# Editing an antibody Fv against PqqD

The target was coenzyme PQQ synthesis protein D (PqqD) from Bacillota, possibly represented by a single domain. The site comprised a stretch of β-strands with adjoining loops and helices, where hydrophobic side chains lay among charged ones.

Target sequence: MKIKEGYLVREIADCYIVVPVGERVIEFKGIMTLNDTGNFIWRCLTEDISYNQLLTSILDEYEIDEVTAKADLDDFIQSARESGVLEE

Starting Fv sequences: VH: QVQLKESGPGLVAPSQSLSITCTVSGFSLTDYVVNWVRQPPEKGLEWLGMIFYKNYPDYNSALKSRLSITKDNSKSQVFLKMNSLQTDDTARYYCAMQRQYDEREYWGQGTLVTVSA VL: NIMMTQSPSSLAVSAGEKVTMSCKSSQSLSFDGIDLSFLAWYQQKPGQSPKLLIYWASIRYSGVPDRFTGSGSGTDFTLTINSVQTEDLAVYYCHQWLTHYTFGGGTKLEIK

Backbone model:
């Protein structure tokens, strides 16, 4: 899975805003905001990566347990699907 | 330091094609978007198009049929091609880069292209 | 394309005066339910490349002095310079980056 190309990520205050460009404006289903963990996951998804590889990357970067990391990743994936930015 | 430099032909005859190269120096990250903007003498700015790091271009709809934006990541170069030039395509052509994931923006000095017989 | 209309096309003021300039878009520059506008202001001094001043309609870019203030939402936007300095001589452009980016025609600021 990976993020579709054509989305900018812009920092504002303490978060990141996902912004569609060009034809992505038509298919974009709602603005997506990211915290620091979400931005990390997004940047991992700029290349095609499996769920398990992505989970390993999260666990390597943060001092959190696997249950929490899975929950955060599943929430991110759900939000990315709802916004239309994910390519599976 | 990040620097952008446009390199173009200077003078082009009408009906010919324009090719301009934007060379990015100071880092080799592929996480950027490059915009092309032109400015005719004594006139305002016109956005021409953009390209993402993995070759996703977007164009000004009024000019789309004449434009092609491509890149070579191994050379840190972005290319603008415009066909069927007319005298009103005379302008200073800029490349501008926005790095993803932060607010930083960089502009080249622009290159003047004159379309004249 | 989203048309951007700036007014006035030019103005001249004395140093220390307050300047206000307008930018209007042909369509709303925000998504429904989000109070963020895809609007930027650029400054272009004579012989120089454009420089970003304001993005998200009201957020000053790094290094931009406090005298520059952006405001507005939807289709109506304003750039204000509270106390104009001589180095503010420039053309000011609004720019929408919602879709197929467009610039306004510019407002030329001269200092008497």
């Amino acid at each position: 899975m990976k993020i579709k190309e054509g989305y900018l990520v812009r920092e504002i205050a303490d978060c990141y805003i996902v912004v569609p460009v060009g034809e992505r404006v038509i298919e974009f289903k709602g603005i997506m905001t990211l915290n620091d963990t979400g931005n990390f996951i997004w940047r991992c998804l700029t290349e095609d990566i499996s769920y398990n590889q992505l989970l390993t990357s999260i666990l390597d970067e943060y001092e959190i347990d696997e249950v929490t990391a899975k929950a955060d990743l599943d929430d991110f994936i759900q939000s990315a699907r709802e916004s239309g930015v994910l390519e599976e | 330091q990040v620097q952008l430099k446009e390199s173009g032909p200077g003078l082009v005859a009408p009906s010919q094609s324009l090719s301009i190269t934007c060379t990015v120096s100071g880092f080799s990250l592929t996480d950027y978007v490059v915009n092309w903007v032109r400015q005719p003498p004594e006139k305002g700015l016109e956005w021409l198009g953009m390209i993402f790091y993995k070759n996703y271009p977007d164009y000004n709809s009024a000019l789309k049929s004449r434009l092609s934006i491509t890149k070579d990541n191994s050379k840190s170069q972005v290319f603008l091609k415009m066909n069927s030039l007319q005298t009103d395509d005379t302008a200073r052509y800029y490349c501008a880069m926005q790095r993803q994931y932060d607010e930083r923006e960089y502009w080249g000095q622009g290159t003047l292209v004159t379309v004249s017989a | 394309n989203i048309m951007m209309t700036q007014s006035p096309s030019s103005l001249a003021v004395s140093a220390g005066e307050k300047v206000t300039m307008s930018c209007k878009s042909s369509q709303s520059l925000s998504f429904d339910g989000i109070d963020l506008s895809f609007l930027a202001w650029y400054q272009q001094k004579p012989g120089q490349s454009p420089k970003l001043l304001i993005y998200w309609a009201s957020i000053r870019y790094s290094g931009v002095p406090d005298r520059f203030t952006g405001s507005g939402s939807g289709t109506d936007f304003t750039l204000t310079i509270n106390s104009v300095q001589t180095e503010d001589l420039a053309v000011y452009y609004c720019h929408q980056w919602l879709t197929h980016y467009t610039f306004g025609g510019g407002t030329k600021l001269e200092i008497k």

Residues are numbered sequentially along each chain, not by an antibody convention. All structures and effects on binding were computed, not measured.

In the starting model, the heavy-chain loops met target E5 through R10, V21, G22, R24 and the region around R43. The light-chain loops covered target R10, I12, I17, V19, P20 and I31. Each candidate was made from, and compared with, the best design so far, termed the reference.

## Heavy-chain Q98L

Q98L put leucine in place of a CDR-H3 glutamine that rested against target R10. The candidate underperformed in silico and was set aside. It could not be placed reliably on the target, so its contacts were unknown. A polar amide may have been a better neighbour for the charged arginine than a hydrocarbon.

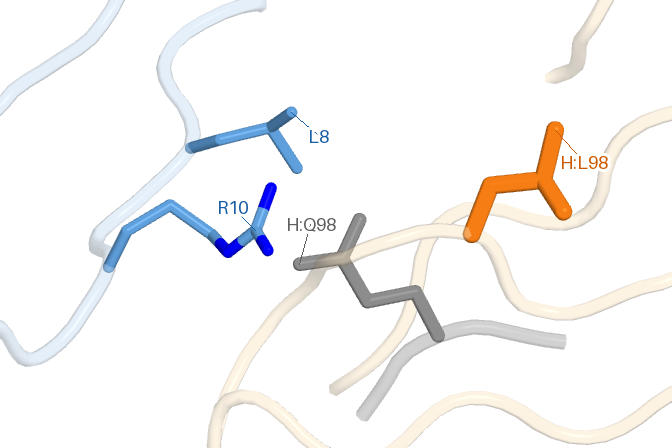
Heavy-chain Q98L laid onto the reference pose near target L8 and R10, with the old side chain gray, the new one orange and target residues blue. Only one of the repeated predictions is pictured each time, with dashes for its possible hydrogen bonds; some don't hold up in repeat predictions, and the text doesn't count them.

## Heavy-chain Y53V

CDR-H2 Y53, which only grazed target E5, was changed to valine. Predicted affinity fell, and the reference stood. No dependable complex emerged. So marginal a contact did not explain the loss, although a β-branched residue may have disturbed the loop.

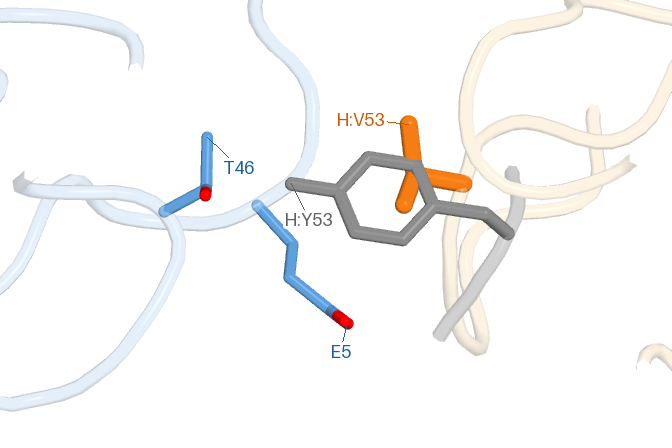
Heavy-chain Y53V beside target E5 and T46.

## Heavy-chain R99G

R99G removed a CDR-H3 side chain whose positive charge lay near that of target R43. The edit was predicted to improve binding and entered the reference. The glycine backbone formed a hydrogen bond to target R10, while heavy-chain Q98 and light-chain W97 lost contact with that arginine, and light-chain I59 with target I12. Relief of charge repulsion, perhaps helped by a more flexible backbone, probably outweighed these losses.

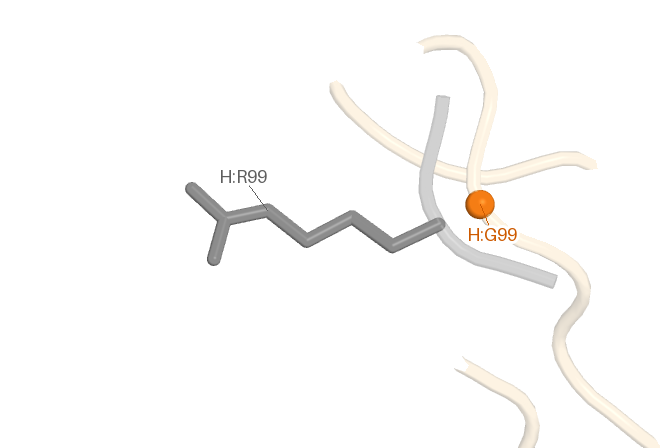
Heavy-chain R99G, with no target residue near enough to be drawn.

## Heavy-chain Y53W

Y53W enlarged the aromatic side chain that brushed target E5. Predicted affinity was essentially unchanged, and tyrosine was retained. Tryptophan made the same faint contact, suggesting that the extra ring found little to cover. Heavy-chain Y56 gained hydrogen bonds to the backbone of target V21, E23 and R24 without evident benefit.

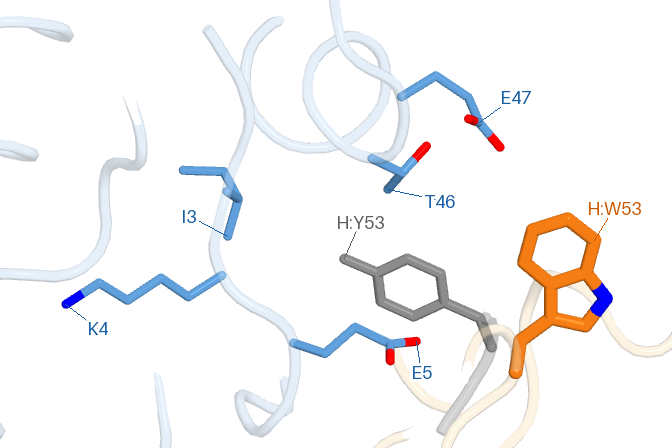
Heavy-chain Y53W among target I3, K4, E5, T46 and E47.

## Heavy-chain G99W

The glycine whose backbone bonded to target R10 was replaced by tryptophan. A large predicted loss followed, so glycine stayed. The model offered no trustworthy binding arrangement. Since glycine had also outperformed arginine in silico, this position appeared to need either minimal bulk or unusual backbone freedom.

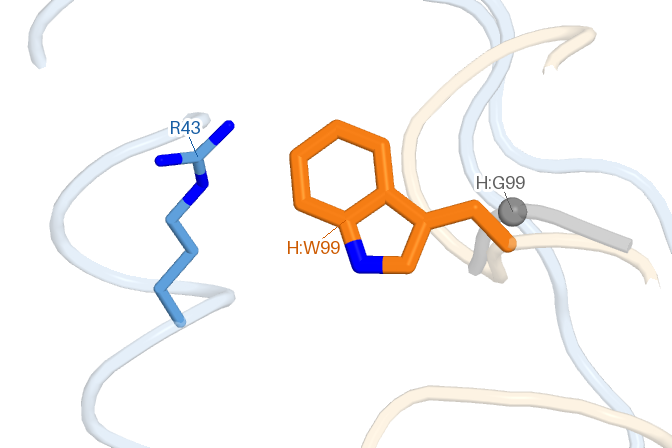
Heavy-chain G99W near target R43.

## Heavy-chain D102W

D102W altered another CDR-H3 residue that hydrogen-bonded to target R10 through its backbone. Predicted affinity fell sharply, and the edit was discarded. The complex was too uncertain to assign new contacts. A bulky indole may have displaced the backbone, and removing a negative charge near the arginine may have added to the cost.

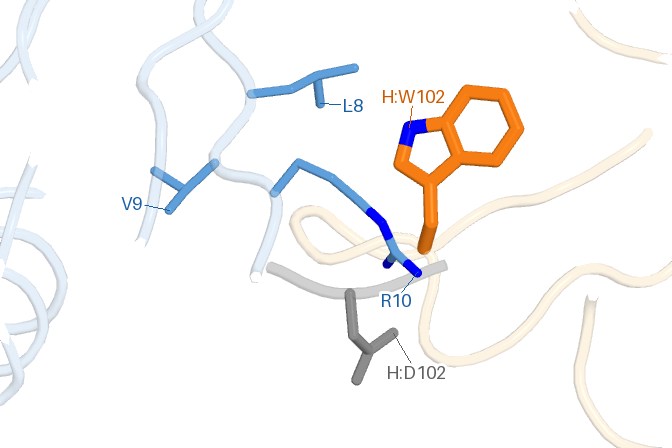
Heavy-chain D102W alongside target L8, V9 and R10.

## Heavy-chain E103Q

E103Q neutralized a CDR-H3 glutamate that lay against target R10 and formed a salt bridge with it. The candidate matched the reference in silico and was not adopted. Glutamine kept the packing without the bridge. Heavy-chain Y101 gained contact with target W42, while heavy-chain N55 lost its backbone hydrogen bond to target E5. The charge pair seemed dispensable.

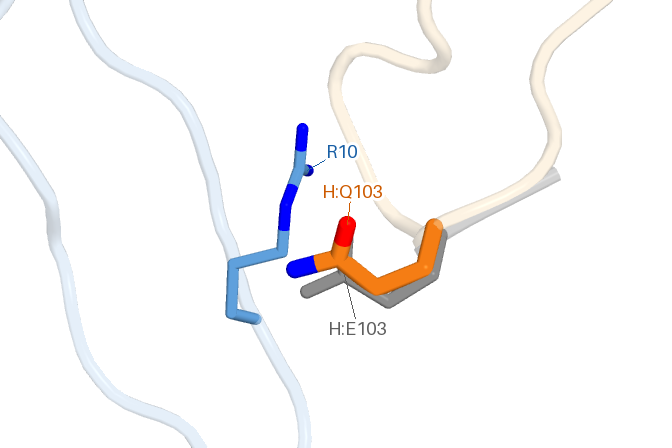
Heavy-chain E103Q next to target R10.

## Light-chain F38Y

F38Y added a hydroxyl to the CDR-L1 ring that contacted target V19. Predicted affinity rose, and the edit joined heavy-chain R99G in the reference. Tyrosine met the same valine, so the contacts did not account for the gain. It plausibly preserved the hydrophobic fit while offering a polar group to nearby backbone or water.

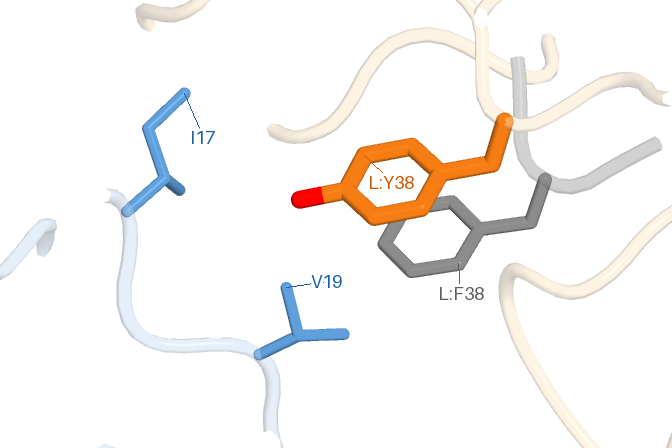
Light-chain F38Y with target I17 and V19.

## Heavy-chain Y53S

Y53S exchanged the ring at the fringe of target E5 for a small polar side chain. Predicted binding held level, leaving the reference unchanged. Serine also only skimmed E5. Heavy-chain Q100 gained a hydrogen bond to that glutamate but left target L8, and heavy-chain N55 and Y56 lost their backbone bonds to target E5. Tolerance of both serine and tryptophan suggested that valine's shape had mattered more than its size, although valine had been tried in an earlier background.

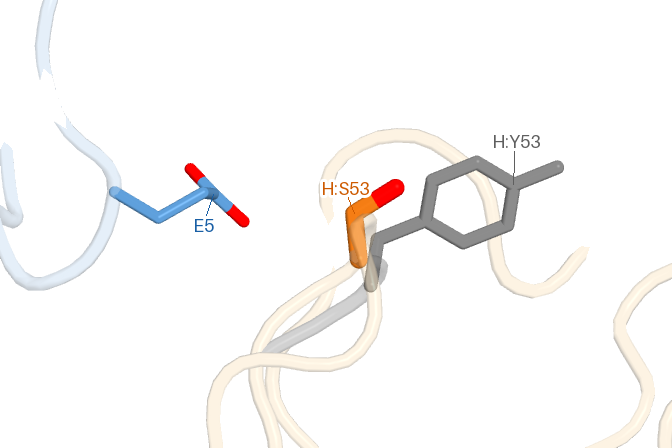
Heavy-chain Y53S beside target E5.

## Heavy-chain Y101L

CDR-H3 Y101, which leaned on target V9 and R43, became leucine. The edit was about neutral in silico and was not kept. Leucine held both contacts, implying that an aromatic ring was unnecessary. Light-chain L36 and W56 gained contact with target I17, whereas heavy-chain D31 lost a salt bridge to target R43 and heavy-chain Q100 disengaged from target Y7 and L8.

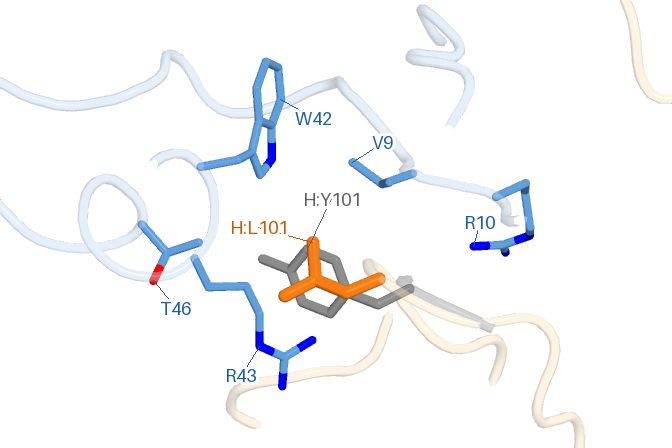
Heavy-chain Y101L among target V9, R10, W42, R43 and T46.

## Heavy-chain D58N

D58N converted a CDR-H2 carboxylate adjoining target G22 into an amide. Predicted affinity scarcely moved, and aspartate remained. Asparagine preserved the contact, though heavy-chain N55 lost its backbone bond to target E5. Charge probably mattered little opposite an uncharged glycine.

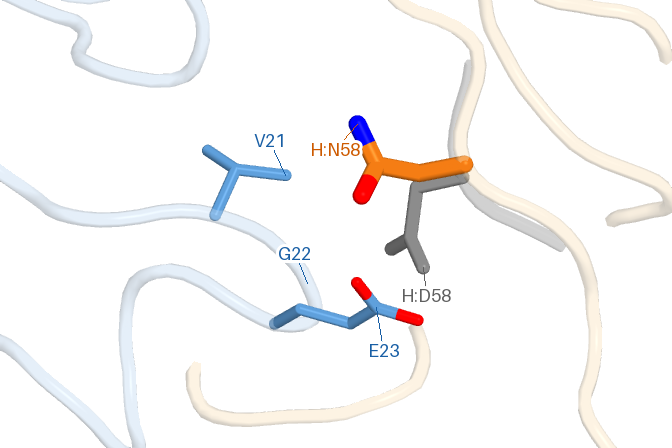
Heavy-chain D58N near target V21, G22 and E23.

## Heavy-chain E103W

Tryptophan replaced the glutamate that was salt-bridged to target R10. The candidate performed on a par with the reference in silico and did not replace it. The indole lay against the arginine, a pairing that can permit cation–π attraction. Heavy-chain D58 gained a hydrogen bond to the target G22 backbone and light-chain L36 reached target I17, but heavy-chain K54 approached the like-charged target K2. As with glutamine, packing without a salt bridge appeared sufficient.

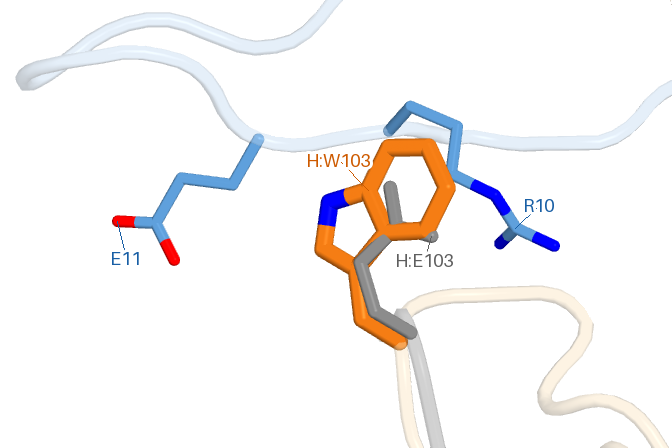
Heavy-chain E103W with target R10 and E11.

## Heavy-chain F52N

F52N placed a short amide where a CDR-H2 phenyl ring had spanned target E5, G6, Y7, L8 and V21. It was predicted to impair binding severely and was rejected. No reliable bound structure was obtained. Asparagine presumably lacked the broad, nonpolar face needed to cover this mixture of backbone and aliphatic side chains.

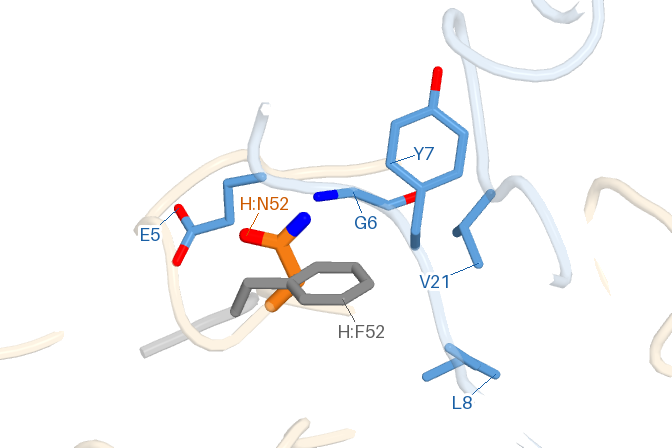
Heavy-chain F52N laid onto the reference pose, with target E5, G6, Y7, L8 and V21.

## Heavy-chain V33F

V33F enlarged a CDR-H1 residue that only just reached target L8. The result was a predicted loss, and valine was kept. Phenylalanine made fuller contact with the leucine, but hydrogen bonds disappeared between heavy-chain N55 and Y56 and target E5, and between heavy-chain Q100 and the target Y7 backbone. The ring may have wedged the neighbouring loops away from their partners.

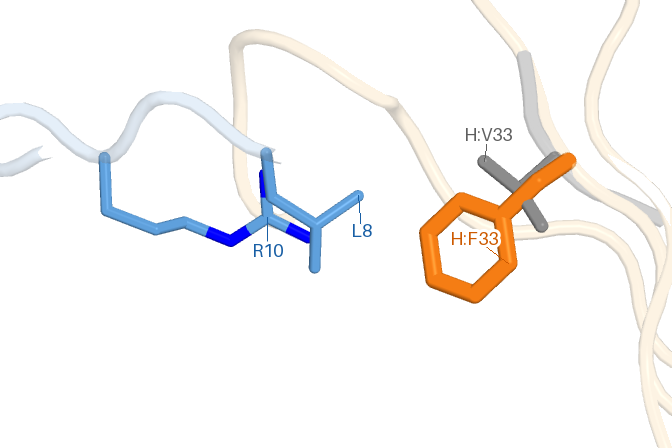
Heavy-chain V33F near target L8 and R10.

## Heavy-chain F52G

F52G deleted the side chain covering target E5 through L8 and V21. The candidate underperformed by a wide margin in silico and was dropped. Its position on the target was unresolved. Together with the asparagine result, this pointed to loss of the ring's packing as the likely cause, more than to any particular replacement.

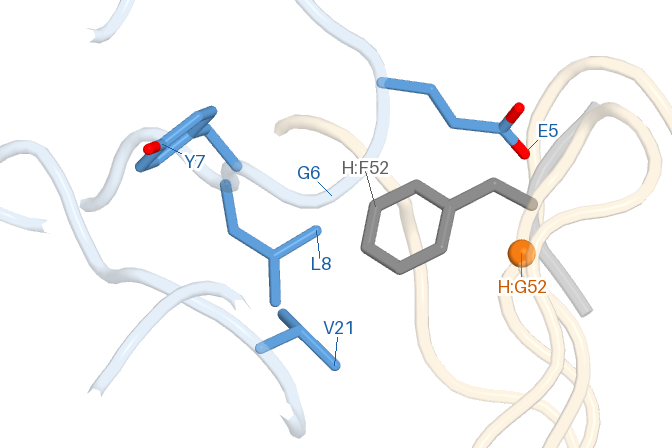
Heavy-chain F52G facing target E5, G6, Y7, L8 and V21.

## Heavy-chain Y56L

Leucine replaced CDR-H2 Y56, which contacted target E5, G6 and R24 and hydrogen-bonded to target E5 and the E23 backbone. There was no clear predicted change, and the reference stood. Leucine retained only the packing and backbone bond with E5. Among other shifts, heavy-chain Y53 settled against target E5 and T46, while heavy-chain D31, M50 and F52 lost contact with target R43, V21 and Y7, respectively. The tyrosine's wider reach seemed nonessential.

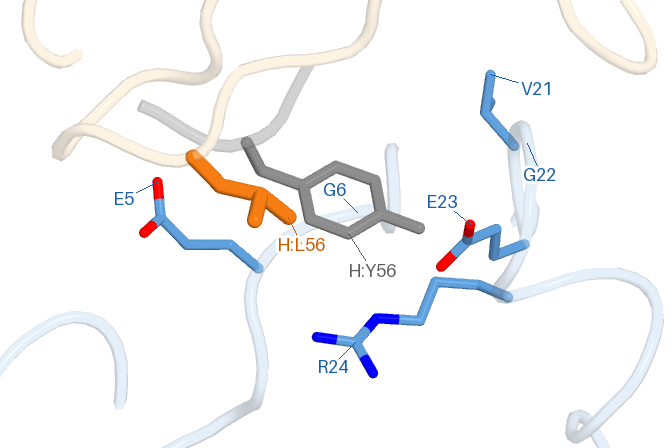
Heavy-chain Y56L among target E5, G6 and V21 through R24.

## Light-chain G33Q

G33Q gave a side chain to a CDR-L1 glycine in glancing contact with target I31. The candidate outperformed the reference in silico and took its place. Glutamine itself made no persistent contact with the target. Light-chain F31 gained target I17 and heavy-chain Y53 gained target E5 and T46, while heavy-chain D31, M50 and F52 parted from target R43, V21 and Y7, respectively. The benefit may have come indirectly through loop shape, but the contacts did not establish this.

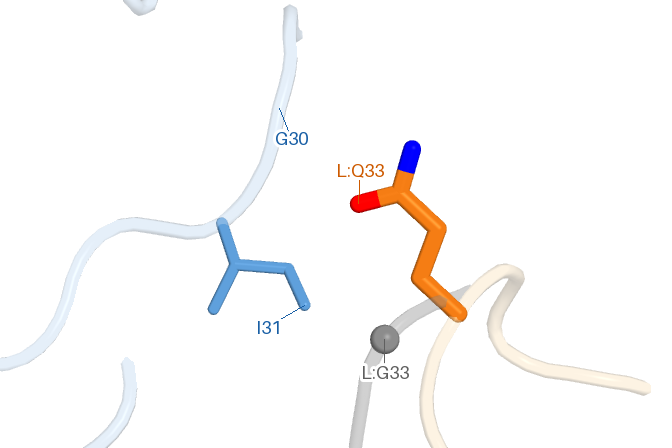
Light-chain G33Q beside target G30 and I31.

## Light-chain L98F

L98F changed a CDR-L3 leucine that touched target V25 and shared a backbone-to-backbone hydrogen bond with target G22. Predicted affinity fell, so leucine was retained. Phenylalanine still met V25 but lost the hydrogen bond, and light-chain F31 left target I17. Heavy-chain M50 and F52 gained contact with target V21, and F52 also with target Y7. The larger ring probably pushed the two backbones out of alignment.

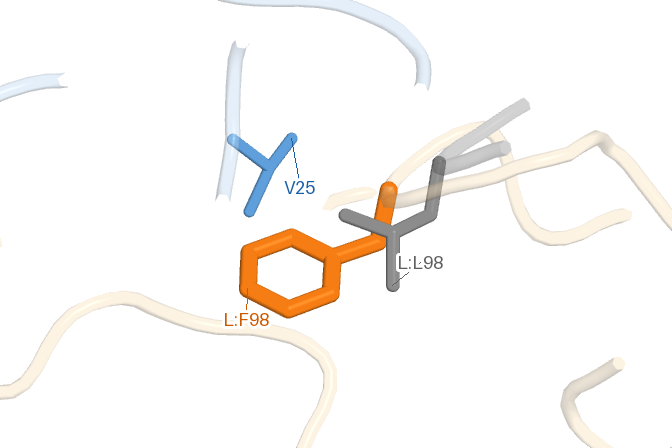
Light-chain L98F next to target V25.

## Heavy-chain R99G with light-chain G33Q/F38Y

The best design overall carried heavy-chain R99G and light-chain G33Q/F38Y, and it far outperformed the starting Fv in silico. Its interface was modelled with confidence and included a hydrogen bond from light-chain Y38 to the backbone of target P20, a possible explanation for the value of the added hydroxyl.

Final Fv sequences: VH: QVQLKESGPGLVAPSQSLSITCTVSGFSLTDYVVNWVRQPPEKGLEWLGMIFYKNYPDYNSALKSRLSITKDNSKSQVFLKMNSLQTDDTARYYCAMQGQYDEREYWGQGTLVTVSA VL: NIMMTQSPSSLAVSAGEKVTMSCKSSQSLSFDQIDLSYLAWYQQKPGQSPKLLIYWASIRYSGVPDRFTGSGSGTDFTLTINSVQTEDLAVYYCHQWLTHYTFGGGTKLEIK

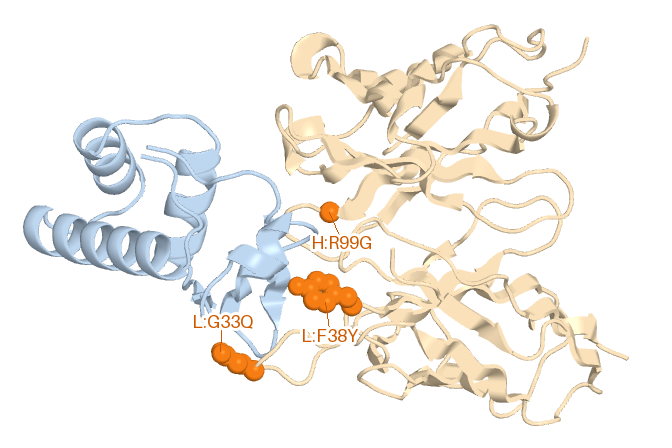
The whole final complex, with the target pale blue, the binder pale orange and the side chains that differ from the start as orange spheres.

## What the predictions favored at this site

The predictions favored a CDR-H3 that held target R10 through the backbone of heavy-chain G99, Q100 and D102. Glycine was preferred at heavy-chain position 99, where arginine had faced the like-charged target R43. Heavy-chain Q98 and D102 were best left in place, although each was tested with only one substitute. In CDR-H2, the broad hydrophobic ring of heavy-chain F52 was strongly preferred over target E5 and G6, while heavy-chain K54, never edited, paired with target E47.

On the light-chain side, aromatic residues F31, Y38, W56 and W97 surrounded target V19. The models favored tyrosine over phenylalanine at light-chain position 38, glutamine over glycine at 33, and leucine at 98, with its backbone bond to target G22. Heavy-chain positions 56, 58, 101 and 103 accepted the substitutions tried without predicted gain.

The predictions argued against removing the heavy-chain F52 ring, placing valine at heavy-chain position 53, or introducing large aromatics at heavy-chain positions 33, 99 and 102 or light-chain position 98. Preserving hydrogen bonds involving the backbone appeared to serve this target better than adding hydrophobic bulk.